# Recognizing a Helix-and-Loop Surface on SdhE: An Antibody Case Study

The target is SdhE, an FAD assembly factor from Gammaproteobacteria that helps attach the flavin cofactor to succinate dehydrogenase.

Target sequence, SdhE: MSELSKLRWRCRRGAKELDVMFERYLEKGYAQSSEADRQAFDKLLEIQDPKLLRYMLSQEAPDSQELLDIVSKIQSIPPN

The binder is an antibody Fv, a heavy variable domain paired with a light one.

Starting design, heavy and light chains: VH: EVQLVESGGGLVQPGGSLRLSCAASGFSLGTHQMHWVRQAPGKGLEWVASIFPNIDFKSYADSVKGRFTISADTSKNTAYLQMNSLRAEDTAVYYCARNINFRFSYWGQGTLVTVSS VL: DIQMTQSPSSLSASVGDRVTITCRASQSIYNYLAWYQQKPGKAPKLLIYSASNLQSGVPSRFSGSRSGTDFTLTISSLQPEDFATYYCQQQLTTPATFGQGTKVEIK

Here is the predicted structure of the unmutated complex.
């Protein structure tokens, strides 16, 4: 299984908002992301869905600058 | 440069309606979260509503829920606040503001809404 | 909701004075605290974000600090243009909440 396929599997959370935002990031942003952003994204994906959803919908700020930065980057990706 | 310009304020009777506009320039509205914050005369700041147009996610303060509707037209780079069933306590200067990293870095000049008989 | 309590409500000071304004959060907000300056008839202007980071273009006489849930805005040498009302705002969670404001008047 490719690293990208493993990553796509981790991004399928079952919440519509998360799935849409992460798929956009994988399609449009991930390849251009720095190593620091990719490492932050790995950490972000380890967060349980209720808290992750609050972060991605800006209902709660993440507790580190690296998470704040990757959340902001994903949020900035426009819809198709 | 980033600019936000509010319009649509005015004098309205209780129970009336107004629509406020926030025209954005220097950035794409579709990739940012926009907020309305109001300030009653001589009072402090109160958050009113927000929109994340990217996923059409909206939230409202309890004081306006059910009466106000926030929206955005990304093709016009403009956010809106439809205010219905207005009350005297809604009298305020209404600001739009852009949220970046959970802070309000950019504000418009504000538009005054006066609700009185 | 997270309550933000500012003190004092107002103060009078002379040009050149060191001015300190405090803001207390009703629960931990980590460093997610912003300070704004507002002059009459104008929109708020961001001064400090994340408790201690100076916003671009803001004079270095402004500084922010944190001790637990207590936050302080300091103006090291008050200038005539610093007449304003100052607000704190927690940036941890929605709804965004502000302190009631501190009016700074020059004697």
């Amino acid at each position: 299984m490719s690293e990208l396929s493993k990553l796509r599997w981790r991004c399928r959370r079952g919440a519509k908002e998360l799935d849409v935002m992460f798929e956009r990031y994988l399609e449009k942003g991930y390849a251009q992301s720095s190593e620091a952003d990719r490492q932050a994204f790995d950490k972000l994906l380890e967060i349980q869905d209720p808290k992750l959803l609050r972060y991605m919908l800006s209902q709660e700020a993440p507790d580190s600058q690296e998470l704040l930065d990757i959340v902001s980057k994903i949020q900035s990706i426009p819809p198709n | 440069e980033v600019q936000l310009v509010e319009s649509g304020g005015g004098l309205v009777q209780p129970g009336g309606s107004l629509r406020l506009s926030c025209a954005a320039s220097g950035f794409s509205l579709g990739t940012h979260q926009m907020h309305w914050v109001r300030q009653a005369p001589g009072k402090g700041l109160e958050w009113v509503a927000s929109i994340f147009p990217n996923i059409d996610f909206k939230s409202y303060a309890d004081s306006v829920k059910g009466r106000f509707t926030i929206s955005a037209d990304t093709s016009k780079n403009t956010a809106y606040l439809q205010m219905n069933s207005l009350r005297a306590e809604d009298t305020a200067v209404y600001y739009c503001a852009r949220n970046i990293n959970f802070r309000f870095s950019y504000w418009g000049q504000g538009t005054l809404v006066t609700v009185s008989s | 909701d997270i309550q933000m309590t500012q003190s004092p409500s107002s103060l009078s000071a002379s040009v050149g004075d060191r001015v300190t304004i405090t803001c207390r959060a009703s629960q931990s907000i980590y460093n997610y605290l912003a300070w704004y300056q507002q002059k009459p008839g104008k929109a708020p202007k961001l001064l400090i974000y994340s408790a201690s980071n100076l916003q671009s273009g803001v004079p270095s006489r402004f500084s922010g600090s944190r001790s637990g849930t207590d936050f302080t805005l300091t103006i090291s040498s008050l200038q005539p243009e610093d007449f304003a009302t100052y607000y704190c705002q927690q940036q941890l969670t929605t709804p965004a909440t502000f302190g009631q404001g501190t009016k700074v008047e020059i004697k």

Residues prefixed H: or L: belong to the binder's heavy or light chain; those without a prefix belong to SdhE. Antibody numbering simply counts along each chain. Every structure and every binding outcome here is computed, and nothing has been measured.

The site combines helical residues, among them Met21, Arg24, Leu57, Leu68 and Gln75, with a loop running from Ser58 to Asp63 and a tail around Ile77 to Pro79. It offers greasy patches, exposed backbone and charges of both signs. In the starting model, the second heavy-chain loop (H:Phe52, H:Asn54, H:Ile55, H:Phe57) lies over the helices and tail. The third heavy-chain loop brings H:Asn101 to Ser72 and Leu68, and H:Phe102 to the Ser58–Pro62 loop. The light chain meets that same loop through L:Tyr32, L:Leu92, L:Thr93 and L:Thr94.

Each variant below is compared with the baseline, the best design so far.

## Phenylalanine in place of H:Ile55

This variant is predicted to bind worse, and the baseline stands. H:Ile55, in the second heavy-chain loop, packs against Glu17 and Met21. With phenylalanine there, the model does not settle on a trustworthy arrangement, so no contacts are available to explain the result.

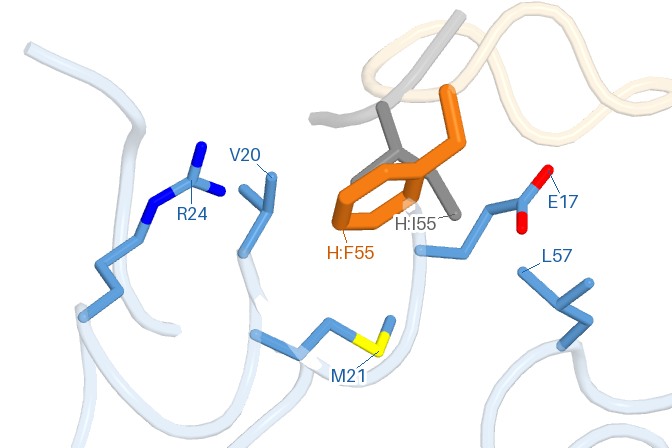
Phenylalanine in place of H:Ile55, with the old side chain in gray, the new one in orange, and SdhE residues Glu17, Val20, Met21, Arg24 and Leu57 in blue. Here and below, any dashes link polar atoms that lie close in one sampled model; the discussion ignores those that don't recur across predictions.

## Methionine in place of H:Asn54, phenylalanine in place of H:Ile55, isoleucine in place of H:Phe102

Predicted binding is weaker for this triple substitution, which is not kept. The H:Asn54 side chain hydrogen-bonds to Arg24 and to the backbone of Gln75 and Ile77; methionine only packs on Arg24. Phe55 gains neighbors, touching Glu17, Val20, Met21 and Leu57. At H:102, a broad contact with Ser58, Glu60, Ala61, Pro62 and Leu68 shrinks to a faint touch on Ala61. Lost polar bonds and lost aromatic surface probably both matter, but their shares cannot be separated.

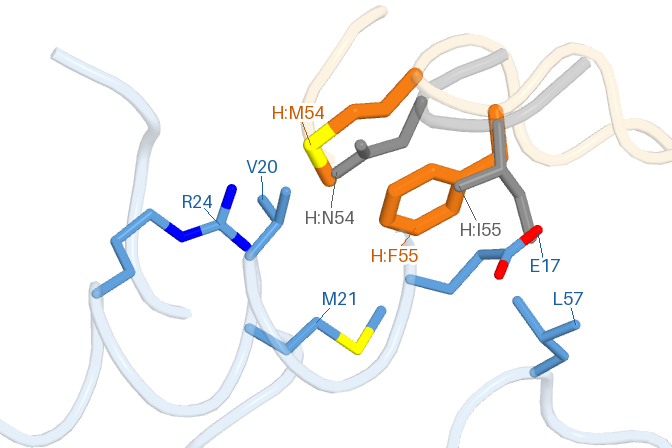
Phenylalanine in place of H:Ile55 and methionine in place of H:Asn54, near Glu17, Val20, Met21, Arg24 and Leu57.

## Tyrosine in place of L:Leu92

This variant is predicted to bind better and becomes the baseline. L:Leu92, in the third light-chain loop, meets SdhE only through a backbone-to-backbone hydrogen bond with Ala61. Tyrosine keeps that bond and adds side-chain packing on Glu60 and Ala61. The larger side chain likely helps by covering more of the loop, even though a few contacts elsewhere disappear, including H:Asn101 with Leu68.

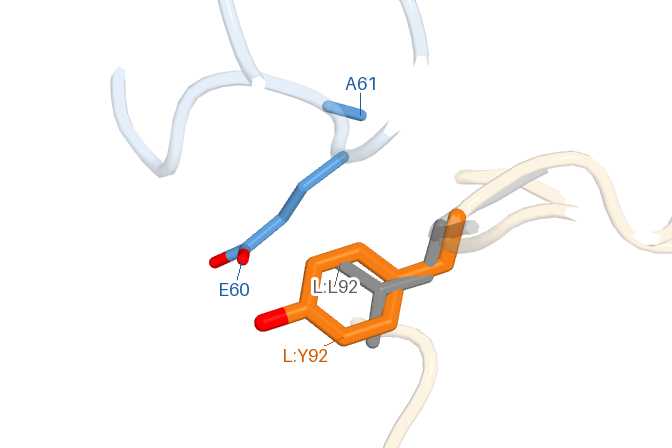
Tyrosine in place of L:Leu92, beside Glu60 and Ala61.

## Valine in place of H:Ser59, histidine in place of L:Tyr32, aspartate in place of L:Tyr92

Predicted binding is much weaker with these three substitutions together, so Tyr92 stays in the baseline. Aspartate at L:92 retains the backbone bond to Ala61 but loses the side-chain packing. Histidine at L:32 still bonds to the backbone of Pro62 and packs on Ala61, but no longer packs on Pro62. Valine at H:59 grazes Gln59 just as serine does. A plausible contributor is the negative charge placed near acidic Glu60 and Asp63, though the variant does not isolate it.

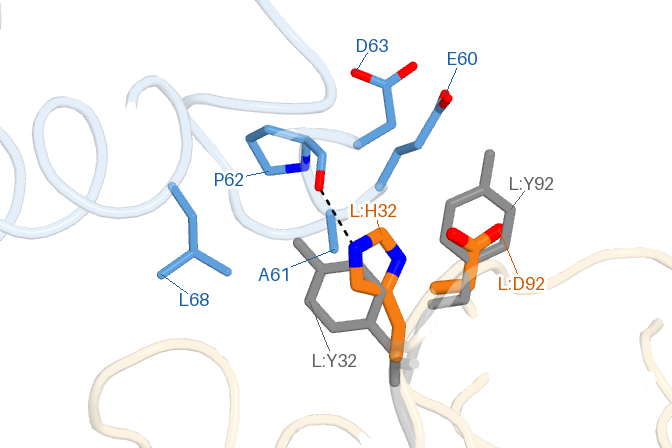
Histidine in place of L:Tyr32 and aspartate in place of L:Tyr92, near Glu60, Ala61, Pro62, Asp63 and Leu68.

## Lysine in place of L:Tyr92

Here the variant is predicted to bind better, and lysine enters the baseline. Tyr92 packs on Glu60 and Ala61; Lys92 instead forms salt bridges with Glu60 and Asp63. The backbone bond to Ala61 persists, and the lysine side chain adds another to that residue's backbone. Opposite charges probably account for the gain, since this corner of SdhE carries two acids.

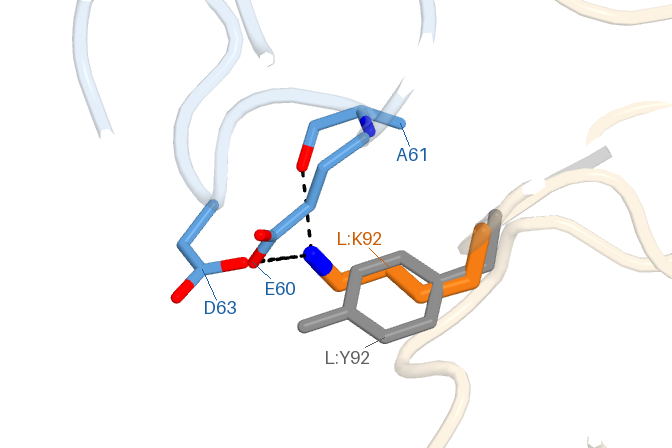
Lysine in place of L:Tyr92, facing Glu60, Ala61 and Asp63.

## Tyrosine in place of H:Asn54

The predicted result is weaker binding, and asparagine remains. Tyrosine packs on Met21, Arg24 and Pro79, but all the hydrogen bonds of H:Asn54 to Arg24, Gln75 and Ile77 vanish. Neighboring H:Ile55 also loses its contact with Met21. The added packing apparently does not repay the lost polar bonds.

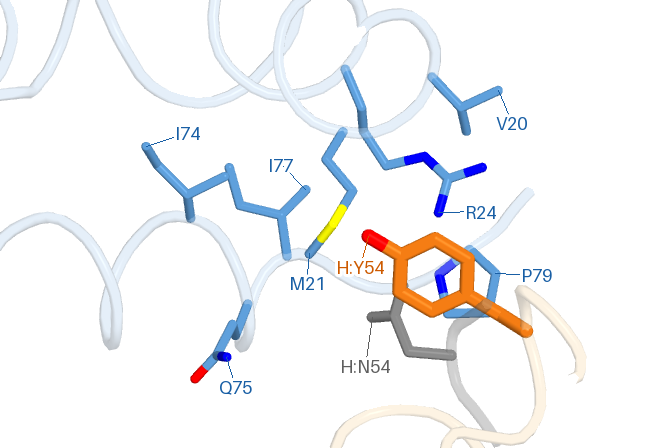
Tyrosine in place of H:Asn54, near Val20, Met21, Arg24, Ile74, Gln75, Ile77 and Pro79.

## Phenylalanine in place of L:Lys92

This variant is predicted to bind worse than the baseline, which keeps its lysine. Phenylalanine packs on Ala61 and preserves the backbone-to-backbone bond there, but it cannot form the salt bridges to Glu60 and Asp63. Losing the positive charge is the likely cost.

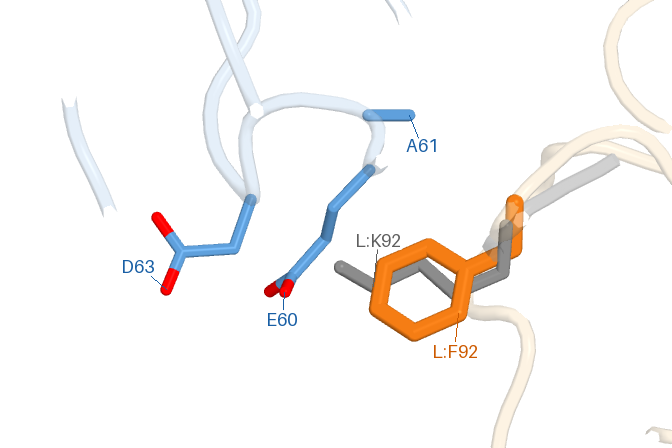
Phenylalanine in place of L:Lys92, beside Glu60, Ala61 and Asp63.

## Leucine in place of H:Phe57

Predicted binding falls sharply, and the baseline is unchanged. H:Phe57, late in the second heavy-chain loop, packs on Leu57 and Gln59; leucine reaches only Leu57. Other contacts shift as well: H:Gln33 loses its bond to Ser58 and H:Phe52 its packing on Met21, while H:Asn54 gains a bond to the backbone of Ser76. The smaller, non-aromatic side chain probably leaves this patch poorly covered.

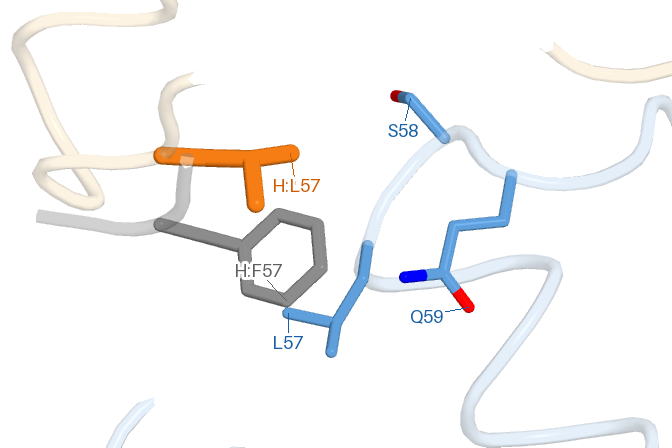
Leucine in place of H:Phe57, near Leu57, Ser58 and Gln59.

## Glutamate in place of H:Ser59

This substitution is predicted to bind worse and is not adopted. H:Ser59 makes only slight contact with Gln59, whereas glutamate hydrogen-bonds to it, and H:Thr31 newly packs on Ser76. On contacts alone the variant looks improved, so they do not explain its result.

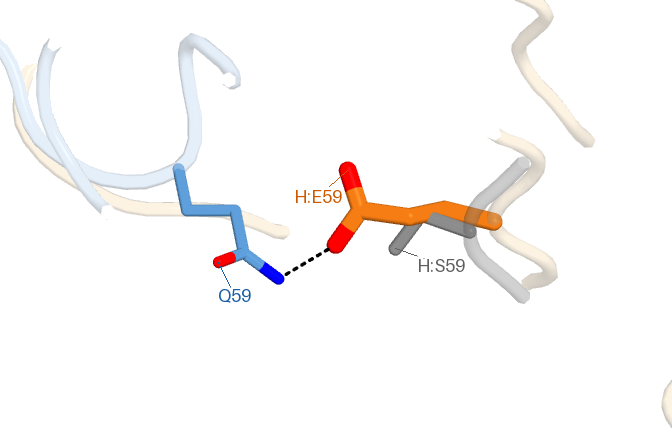
Glutamate in place of H:Ser59, beside Gln59.

## Tyrosine in place of H:Phe57

Weaker binding is predicted, and phenylalanine stays. Tyrosine, which is phenylalanine plus a hydroxyl group, packs on the same two residues, Leu57 and Gln59. There are even small gains elsewhere, including a bond from L:Thr94 to the backbone of Ser58. The listed contacts give no reason for the loss.

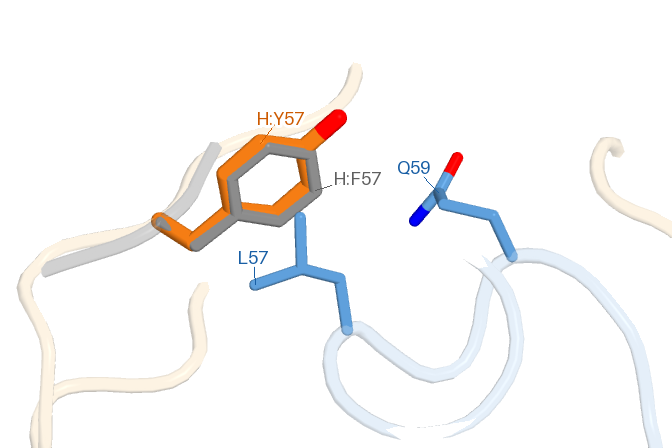
Tyrosine in place of H:Phe57, near Leu57 and Gln59.

## Tryptophan in place of H:Ile55, methionine in place of H:Phe57, leucine in place of L:Thr93

Together these substitutions are predicted to bind much worse, and none is carried forward. Tryptophan packs on Val20, Met21 and Arg24, giving up isoleucine's contact with Leu57. Methionine at H:57 keeps Leu57 but drops Gln59, and leucine at L:93 packs on Glu60. H:Gln33 and H:Phe52 lose contacts with Ser58 and Met21. Loss of the aromatic ring at H:57 may contribute, but the three effects remain entangled.

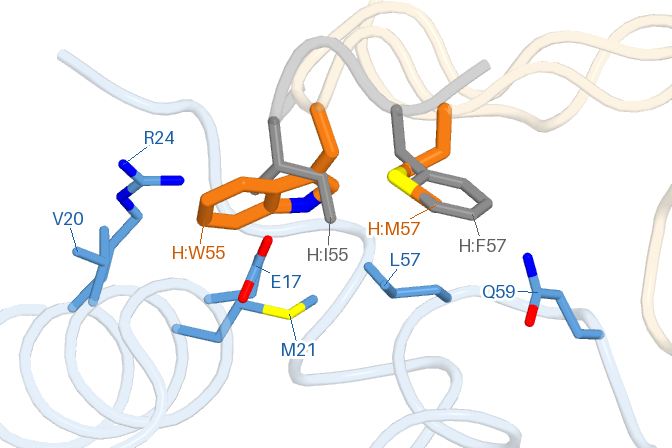
Tryptophan in place of H:Ile55 and methionine in place of H:Phe57, near Glu17, Val20, Met21, Arg24, Leu57 and Gln59.

## Serine in place of H:Asn54, threonine in place of H:Ser59, threonine in place of L:Lys92

This combination is predicted to bind worse, leaving the baseline as it was. Serine at H:54 keeps the backbone's bond to Arg24 and packs on Pro79, but loses the side-chain bonds to Arg24, Gln75 and Ile77. Threonine at L:92 packs on Ala61 without the salt bridges to Glu60 and Asp63. Threonine at H:59 changes little. Fewer polar and charged contacts offer a likely explanation, with no way to divide it between positions.

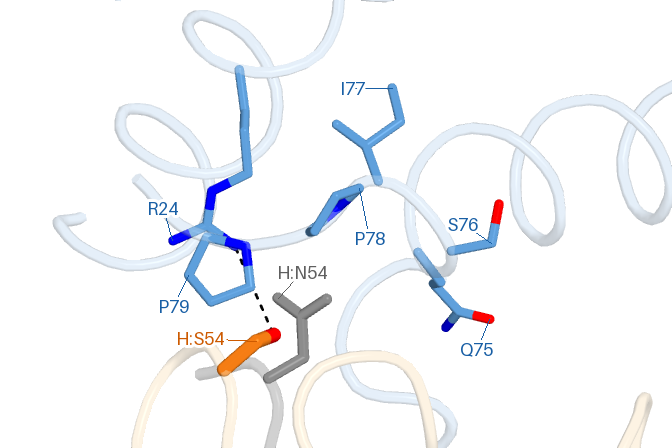
Serine in place of H:Asn54, near Arg24, Gln75, Ser76, Ile77, Pro78 and Pro79.

## Arginine in place of H:Gln33

The variant is predicted to bind worse, so glutamine is retained. H:Gln33, in the first heavy-chain loop, hydrogen-bonds to Ser58. Arginine keeps that bond, adds one to Gln75 and packs on Ser58. More contacts accompany a poorer prediction, and the contacts do not show why.

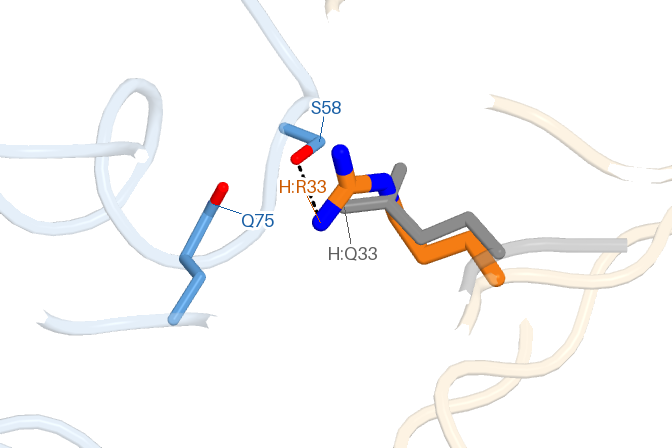
Arginine in place of H:Gln33, near Ser58 and Gln75.

## Asparagine in place of H:Phe52

Predicted binding is much weaker, and the baseline holds. H:Phe52 packs on Met21 and Gln75, while asparagine finds no steady partner on SdhE. H:Gln33 also loses its bond to Ser58, and H:Phe102 its packing on Pro62. A small polar side chain is probably a poor substitute for an aromatic ring against Met21.

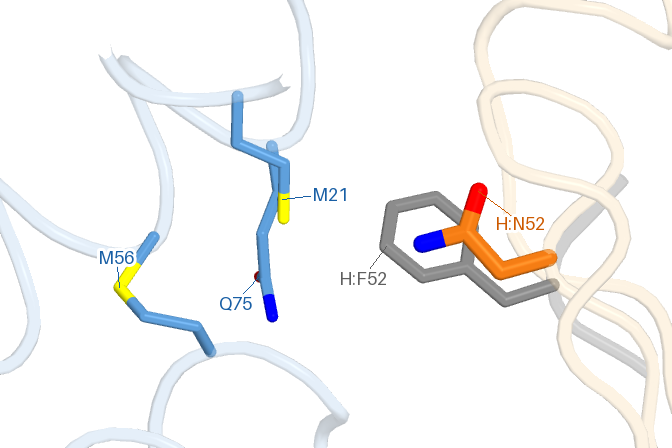
Asparagine in place of H:Phe52, near Met21, Met56 and Gln75.

## Lysine in place of H:Asn101, asparagine in place of L:Tyr30, alanine in place of L:Thr94

This triple substitution is predicted to bind better, and all three changes join the baseline. H:Asn101 hydrogen-bonds to Ser72; lysine packs on Ser72 and Leu68 and forms a salt bridge with Asp69. Asparagine at L:30 reduces packing on Asp63 to a light touch, while alanine at L:94 keeps both the backbone bond to Gln59 and the packing on it. The new salt bridge is the likeliest source of the gain, but the other two changes were not tested apart from it.

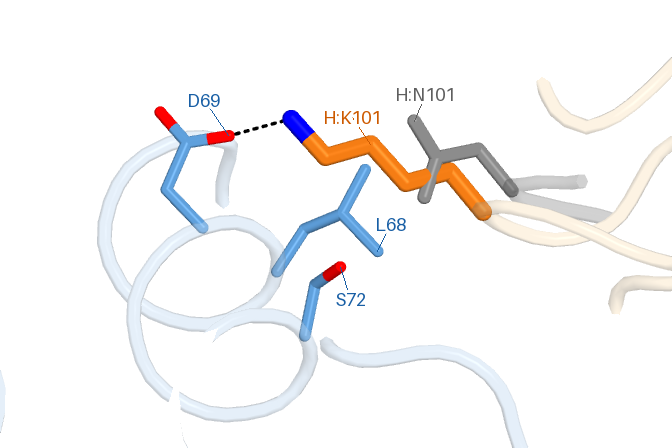
Lysine in place of H:Asn101, near Leu68, Asp69 and Ser72.

## The final design

The last baseline is the best design overall, with predicted binding much stronger than the starting design's. It carries lysine at H:101 and L:92, asparagine at L:30 and alanine at L:94.

Final design, heavy and light chains: VH: EVQLVESGGGLVQPGGSLRLSCAASGFSLGTHQMHWVRQAPGKGLEWVASIFPNIDFKSYADSVKGRFTISADTSKNTAYLQMNSLRAEDTAVYYCARNIKFRFSYWGQGTLVTVSS VL: DIQMTQSPSSLSASVGDRVTITCRASQSINNYLAWYQQKPGKAPKLLIYSASNLQSGVPSRFSGSRSGTDFTLTISSLQPEDFATYYCQQQKTAPATFGQGTKVEIK

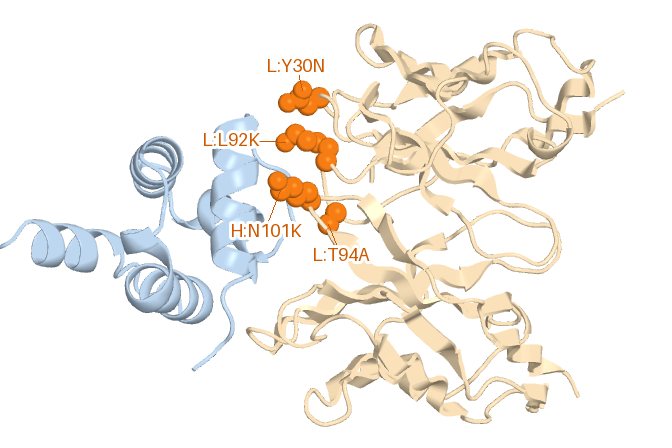
The whole final complex, with SdhE in pale blue, the binder in pale orange, and side chains that differ from the start as orange spheres.

## What this target wants from a binder

The predictions favor positive charge facing the acids of SdhE. The clearest case is L:92, where tyrosine improves on leucine and lysine on tyrosine, while phenylalanine in lysine's place loses ground. Aspartate and threonine there appear only in weaker combinations. Lysine at H:101, opposite Asp69, fits the same pattern, though it arrived with two other changes.

The second heavy-chain loop needs aromatic side chains at H:52 and H:57. Asparagine at H:52 and leucine at H:57 are both strongly unfavorable, and even tyrosine at H:57 is worse than phenylalanine. At H:55, isoleucine is preferred to phenylalanine; tryptophan was tried only in a losing combination. Between these positions, H:54 calls for asparagine, whose side chain bonds to Arg24 and the backbone of Gln75 and Ile77. Tyrosine alone is worse, and methionine and serine fare poorly in company.

H:Phe102 covers much of the Ser58–Pro62 loop and seems worth keeping, although its replacement was never tested alone. What to avoid is trading these features for extra contacts: glutamate at H:59 and arginine at H:33 both add hydrogen bonds, yet both are predicted to weaken binding.